Nanobody design against an Actinomycetota RNA methyltransferase

The target is an RNA methyltransferase from Actinomycetota, or possibly one domain of it. Its site spans strands and loops, where methionines and aromatic side chains lie alongside lysines and arginines.

Target sequence: MAYDEDLANRIRELLGSEPGVDEKRMFGGLAFLIYGNMSVAVSGQGGLLVRVRREDTDKLIERAHVSPMVMAGRETRGWLRVEAAGVRTKRQLHSWVNRGVGYARSLPPK

Starting nanobody: EVQLVESGGGVVQPGGSLRLSCAASGFTFDEYAMSWVRQAPGKGPEWVSSIFPDGDFILYADSVKGRFTISRDNSKNTLYLQMNSLRPEDTALYYCARDIYSGGKFTFDYSSQGTLVTVSS

Predicted structure:
């Protein structure tokens, strides 16, 4: 399956110095792992999936271009979808990537 | 070709337990989220639970939370559903499904045929 290669490359540039980074194909896209824990993912549909604390989801979905991840027709907590417009600039992307990575790094290594 | 084959259904009394298995082949199992879905007689499909590829993100329908446990063993390409404290309203055809992310959401692209679970006295 295809994923947004340009977005993936932009994330690789941001994570170039980050220890413990791996990439794995998941969801028909590409997930970035921090010591085995998923942090962010890129799909072929554009935009970014970002892992966050479940408790932070309700606040973060109020931001522009952000929605909860939908699974089985249900909005979920713990993952956000950030549309392409919300990660257009380097500053925007860096902010979301840092949030997902920060959460993943807080988890026990796998 | 993608194959999903489930087993473990049967008849149990209320309060009993069953463990369902779903054996996957024909695709890279650990790249996909997986789900259990059930369909009671005369009703439409009802989502039960989902699990992410590496098993670290799990969701349950409110109706089963605390009683059912989804798990996976990626070394055996197998998905499981442990069902405890079963009730008559859990009676349904249970099938597993592979999730794909498309159109901004997860949807099912392949499903198994189903195994019947009957909970009655």
């Amino acid at each position: 399956m295809a994923y947004d290669e340009d977005l993936a490359n932009r994330i690789r540039e941001l994570l170039g110095s980050e220890p413990g980074v791996d990439e794995k194909r998941m969801f028909g896209g590409l997930a970035f792992l921090i010591y085995g824990n998923m942090s962010v993912a890129v799909s072929g549909q554009g935009g970014l999936l970002v892992r966050v604390r479940r408790e932070d989801t309700d606040k973060l979905i109020e931001r522009a271009h952000v929605s909860p991840m939908v699974m089985a027709g249900r909005e979920t907590r713990g993952w956000l979808r950030v549309e392409a417009a919300g990660v257009r600039t380097k500053r925007q992307l860096h902010s979301w990537v840092n949030r997902g990575v920060g959460y993943a790094r807080s988890l026990p290594p796998k | 070709e993608v194959q999903l084959v489930e087993s473990g259904g049967g008849v149990v009394q209320p309060g009993g337990s069953l463990r369902l298995s779903c054996a996957a082949s024909g695709f890279t199992f650990d790249e996909y989220a997986m789900s259990w879905v059930r369909q009671a007689p005369g009703k439409g499909p009802e989502w039960v639970s989902s699990i992410f590829p590496d098993g670290d993100f799990i969701l349950y329908a409110d109706s089963v939370k605390g009683r059912f446990t989804i798990s996976r063993d990626n070394s055996k390409n197998t998905l499981y559903l442990q069902m405890n404290s079963l009730r008559p309203e859990d009676t349904a055809l249970y099938y597993c499904a592979r999730d794909i992310y498309s159109g901004g959401k997860f949807t099912f692209d392949y499903s198994s045929q189903g195994t019947l679970v009957t909970v009655s006295s």

All structures here are computed, and every effect on binding comes from a calculated score for the interface rather than from a measurement. Numbering is sequential along each chain, not by an antibody scheme. Each step modifies the reference, meaning the best design so far.

In the starting model, the binder's CDR1 loop lies against target Lys24, Arg25 and Phe27. CDR2 reaches target Met38, Trp79, Arg51 and Lys110, while CDR3 meets target Phe27 and the loop from Met69 to Met71.

Step 1 changes the binder's Phe52 to Leu in CDR2, and the design ranks far lower than the start. The phenyl ring sits among target Phe27, Met38, Met69, Met71 and Trp79, whereas the leucine variant cannot be placed reliably. A smaller, branched side chain probably fills this hydrophobic patch less well.

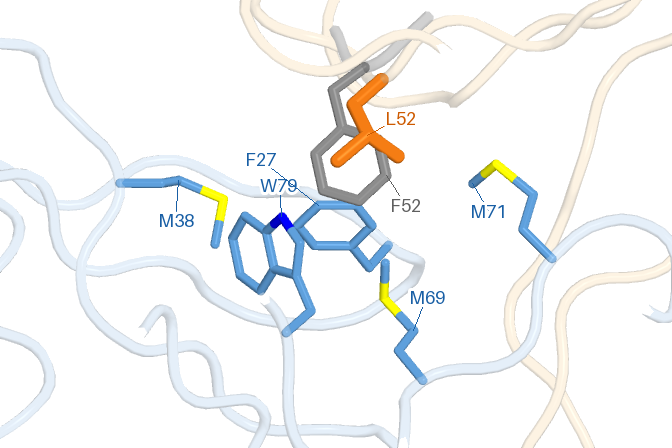
Phe52 to Leu, with the old side chain in gray, the new one in orange, and target Phe27, Met38, Met69, Met71 and Trp79 in blue. Dashes in these pictures mark polar contacts in a single prediction; some don't hold up in repeat predictions, and the text doesn't count them.

Step 2, Asp56 to Trp in CDR2, is predicted to diminish binding greatly. The aspartate forms salt bridges with target Arg51 and Lys110. The variant has no trustworthy bound model, but a bulky neutral ring would be a poor substitute for a carboxylate beside these positive charges.

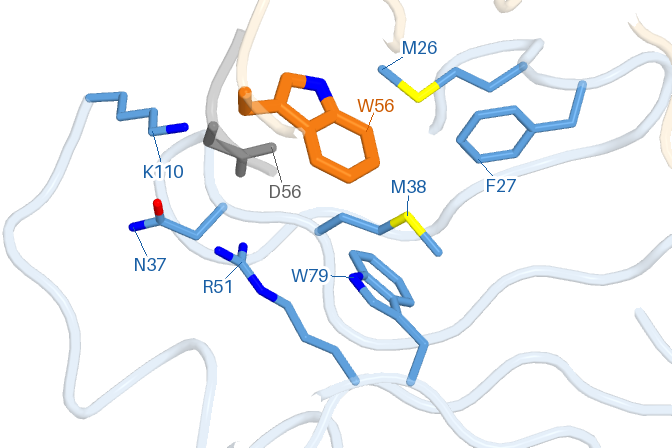
Asp56 to Trp, near target Met38, Arg51, Trp79 and Lys110.

Step 3 combines Asp54 to Asn in CDR2 with Lys105 to Arg in CDR3. The pair ranks higher and becomes the reference. Binder residue 54 gives up a salt bridge with target Lys110, and instead touches Met26 and Met38 and hydrogen-bonds to the Gly36 backbone. Nearby, binder Asp56 also loses its bridge to Lys110 but gains backbone-mediated hydrogen bonds with target Met38 and Arg51. Residue 105 rests against target Val70 before and after. A neutral amide may settle beside methionines more easily than an acid does, although neither replacement can be credited alone.

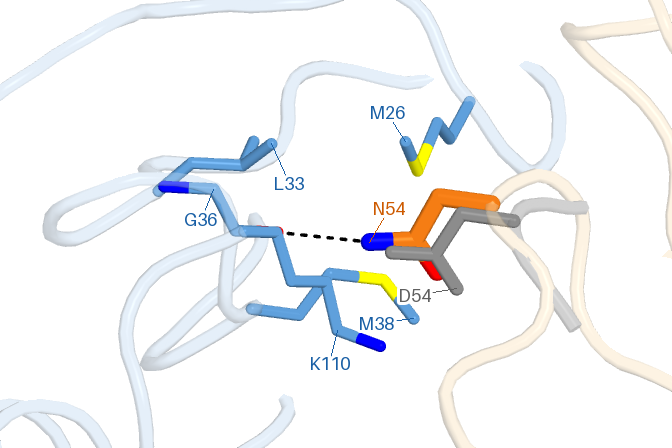
Asp54 to Asn, with target Met26, Leu33, Gly36, Met38 and Lys110.

In step 4, Ser50 to Arg at the base of CDR2 is far inferior by the score. The small serine lies against target Met71, and no dependable pose emerges with arginine. There is probably little room for a long, charged side chain next to that methionine.

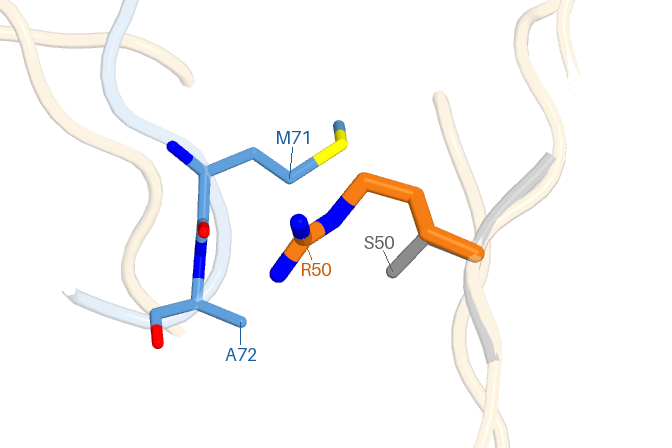
Ser50 to Arg, overlaid on the earlier pose beside target Met71 and Ala72.

Step 5 tries Phe52 to Leu on the updated reference, and predicted affinity falls sharply. This time the complex can be modelled. Leucine still reaches target Phe27, Met38, Met71 and Trp79 but misses Met69, which binder Phe57 also stops touching. Hydrophobicity alone seems insufficient here without the breadth of the ring.

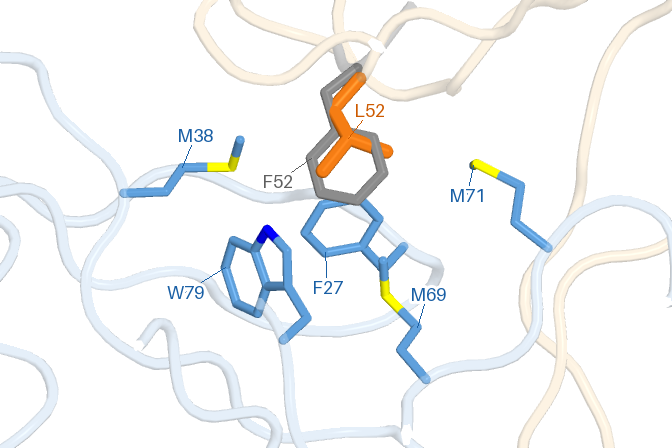
Phe52 to Leu, among target Phe27, Met38, Met69, Met71 and Trp79.

Step 6 changes Asp56 to Asn, and the variant ranks far lower. In the reference, the aspartate pairs with target Arg51 and hydrogen-bonds to the Met38 backbone, while the variant's placement is uncertain. Because asparagine is nearly the same size and shape, the result points to the negative charge as important.

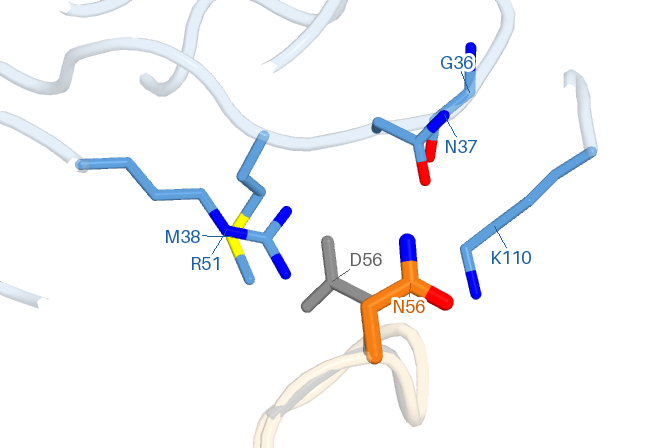
Asp56 to Asn, overlaid on the earlier pose with target Met38, Arg51 and Lys110.

With Asp56 to Glu in step 7, predicted affinity falls. Glutamate keeps the salt bridge to target Arg51 and the bond to the Met38 backbone, and adds a bridge to Lys110. However, the backbone hydrogen bond with Arg51 disappears, and binder Asn54 loses touch with Met38. The penalty is milder than with asparagine, suggesting that the charge helps but the extra methylene disturbs the loop's fit.

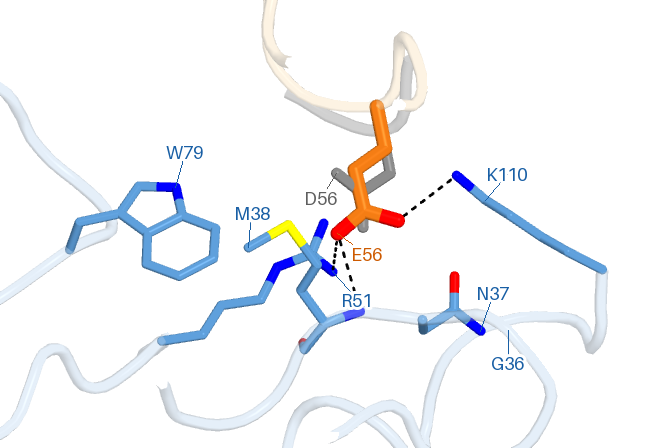
Asp56 to Glu, alongside target Met38, Arg51, Trp79 and Lys110.

Step 8, Pro53 to His in CDR2, is inferior by the score. Proline lies against target Met26 and Phe27, but histidine keeps only Met26. Binder Asn54 also comes away from target Met26 and Met38, and binder Phe57 from Met69. These wider losses suggest that the rigid proline holds its neighbours in position.

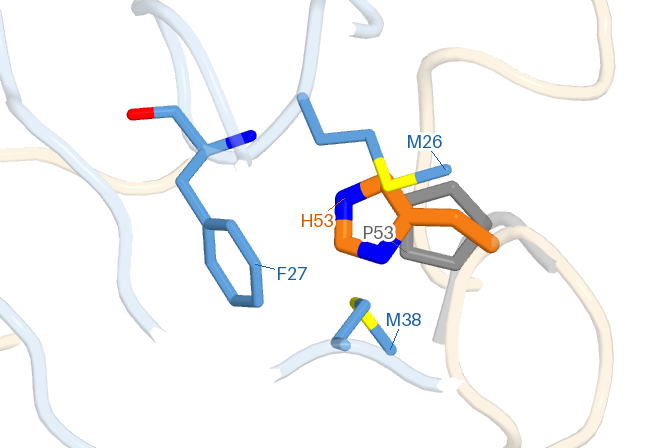
Pro53 to His, beside target Met26, Phe27 and Met38.

Step 9 changes Phe52 to Pro, which is predicted to diminish binding severely. No reliable complex is obtained. Proline cannot span the patch from target Phe27 to Trp79 as the phenyl ring does, and it may also distort the backbone next to binder Pro53.

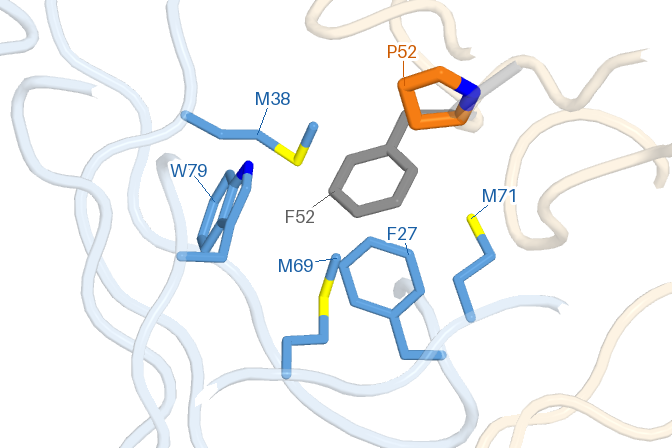
Phe52 to Pro, overlaid on the earlier pose among target Phe27, Met38, Met69, Met71 and Trp79.

Step 10 pairs Glu31 to Gln in CDR1 with Tyr101 to Thr in CDR3, and the design ranks far lower. In the reference, Glu31 lies along target Arg25 and shares a backbone hydrogen bond with Phe27, while Tyr101 covers target Phe27, Ser43 and Leu49. How the variant would sit is unclear. Loss of the charge, loss of the ring or both could be responsible.

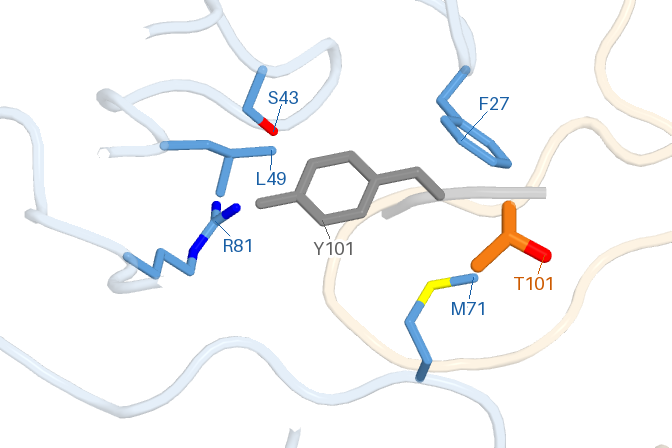
Tyr101 to Thr, with target Phe27, Ser43, Leu49, Met71 and Arg81.

In step 11, Arg105 to Trp in CDR3 ranks lower. Either side chain leans on target Val70, and the indole finds no new partner. The contacts do not explain the drop.

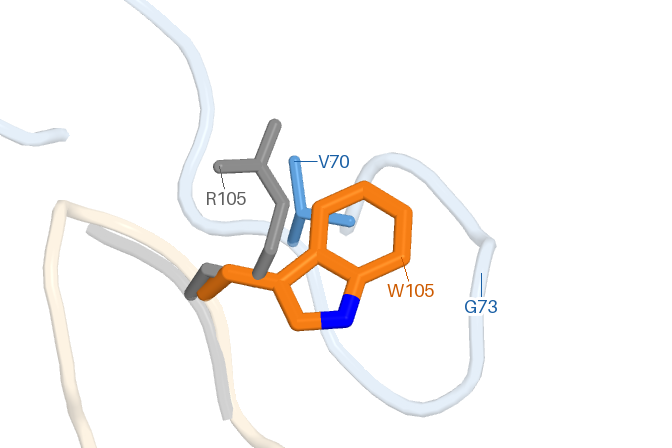
Arg105 to Trp, next to target Val70 and Gly73.

Step 12 changes Glu31 to Tyr, and predicted affinity falls steeply. The contact with target Arg25 and the backbone bond with Phe27 both survive, so no lost contact accounts for it. An acid may be favoured near the positive Arg25 even without a salt bridge, which would also be consistent with step 10.

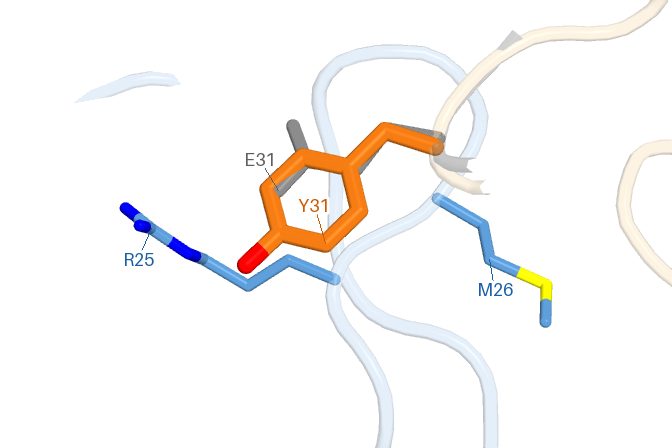
Glu31 to Tyr, beside target Arg25 and Met26.

Step 13, Ser102 to Arg in CDR3, is predicted to boost binding and joins Asn54 and Arg105 in the reference. Both serine and arginine only graze target Gln45. The gains appear in CDR2, where binder Asp56 settles against target Arg51 and recovers its salt bridge with Lys110, and binder Phe57 reaches Thr76. The benefit may be indirect, perhaps through a small shift in how the nanobody sits.

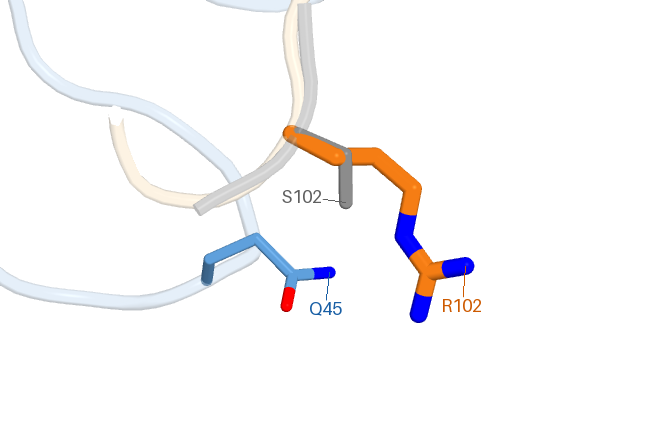
Ser102 to Arg, with target Gln45.

Step 14 changes Gly104 to Pro in CDR3, giving a design that is inferior by the score. The backbone hydrogen bond with target Val70 persists, and proline adds a contact with Arg81. Elsewhere, binder Asp56 fits less closely against target Arg51 and trades its Lys110 salt bridge for simple contact, while binder Phe57 leaves Met69. Stiffening CDR3 may cost more across the interface than it gains locally.

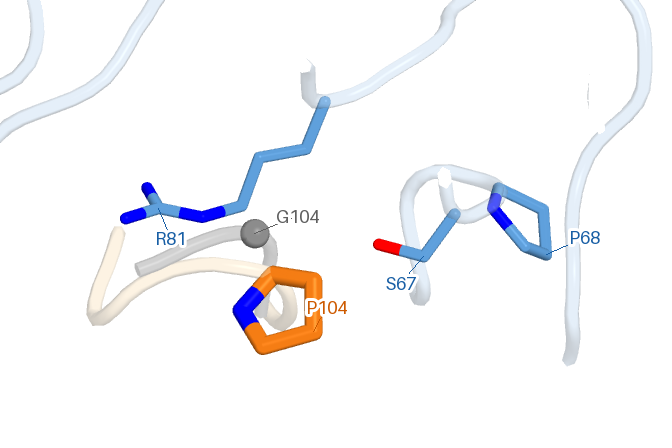
Gly104 to Pro, near target Ser67, Pro68 and Arg81.

With Phe57 to Leu in CDR2 at step 15, predicted affinity rises, and this design becomes the reference. Phenylalanine touches target Met69, Met71, Thr76 and Trp79, of which leucine retains Thr76 and Trp79. Other binder residues gain contacts: Asp56 with target Trp79, Leu59 with Thr76, and Asp99 with Met71. The smaller side chain seems to let its surroundings close in, in contrast to the same replacement at position 52.

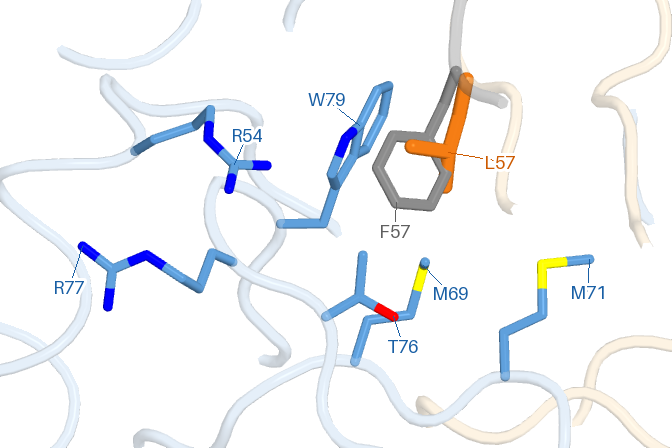
Phe57 to Leu, among target Met69, Met71, Thr76 and Trp79.

Step 16, Tyr101 to Leu, ranks lower. Leucine stays on target Phe27 but no longer reaches Ser43 or Leu49. The longer aromatic side chain appears better able to cover this stretch of the site.

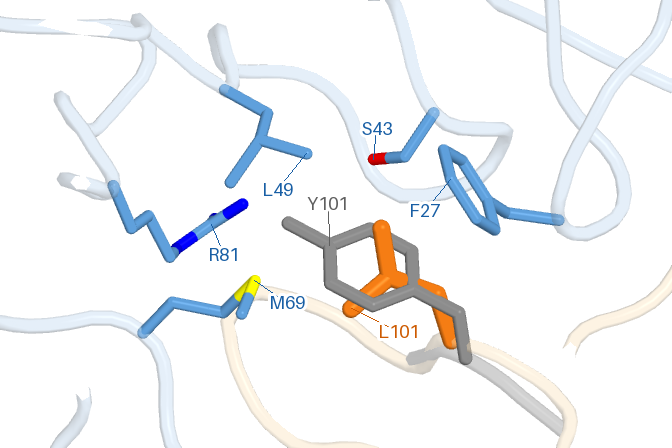
Tyr101 to Leu, with target Phe27, Ser43, Leu49, Met69 and Arg81.

Step 17 combines Ala33 to Leu in CDR1 with Asp56 to Gln, and the result is far inferior by the score. Alanine only brushes target Met71, whereas leucine meets Phe27. Glutamine hydrogen-bonds to target Arg51 and the backbones of Gly36 and Met38, but forfeits the salt bridges with Arg51 and Lys110. Binder Asp62 gains a bridge to target Arg74, while binder Ser50, Leu57 and Leu59 part from Met71, Trp79 and Thr76, respectively. The lost charge is a plausible cause given the other variants at position 56, though added bulk at 33 may contribute.

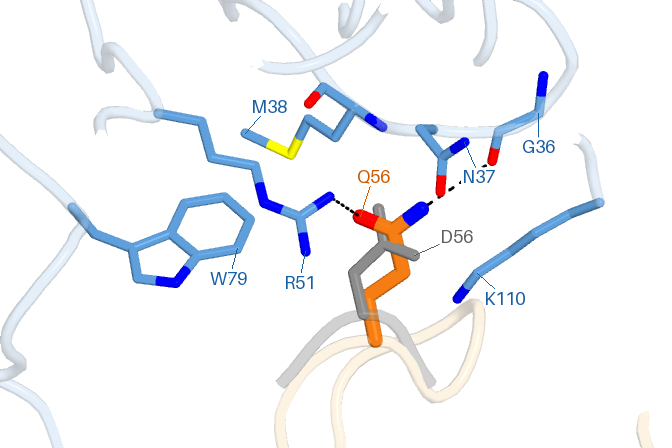
Asp56 to Gln, with target Gly36, Asn37, Met38, Arg51 and Lys110.

The best design overall is the reference from step 15, which ranks far higher than the start and has a confidently predicted interface. It carries Asp54 to Asn, Phe57 to Leu, Ser102 to Arg and Lys105 to Arg.

Final nanobody: EVQLVESGGGVVQPGGSLRLSCAASGFTFDEYAMSWVRQAPGKGPEWVSSIFPNGDLILYADSVKGRFTISRDNSKNTLYLQMNSLRPEDTALYYCARDIYRGGRFTFDYSSQGTLVTVSS

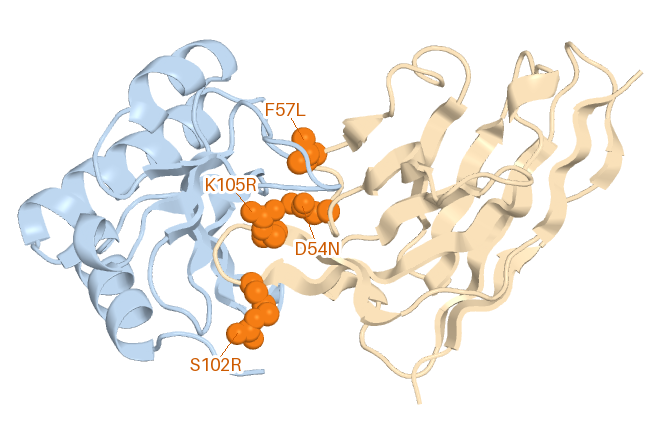
The whole final complex, with the target in pale blue, the binder in pale orange and the side chains that differ from the start as orange spheres.

The predictions favour a binder that covers the target's hydrophobic patch with aromatic rings. Binder Phe52 sits among target Phe27, Met69, Met71 and Trp79, and Tyr101 extends the cover to Ser43 and Leu49. Binder Phe106, which is never varied, shares the patch and joins Gly104 in backbone hydrogen bonding to target Val70. Beside the target's basic residues, acids are preferred: a short aspartate at binder position 56 for Arg51 and Lys110, and probably glutamate at 31 near Arg25.

Around these anchors, the models favour a small residue at binder position 50, proline at 53, leucine at 57 and glycine at 104. Arginine at 102 seems to help indirectly, and Asn54 and Arg105 are supported as a pair. The predictions argue against removing the rings at 52 or 101, neutralizing or lengthening Asp56, putting proline at 104, or introducing Tyr31, Arg50, His53 or Trp105 into the binder.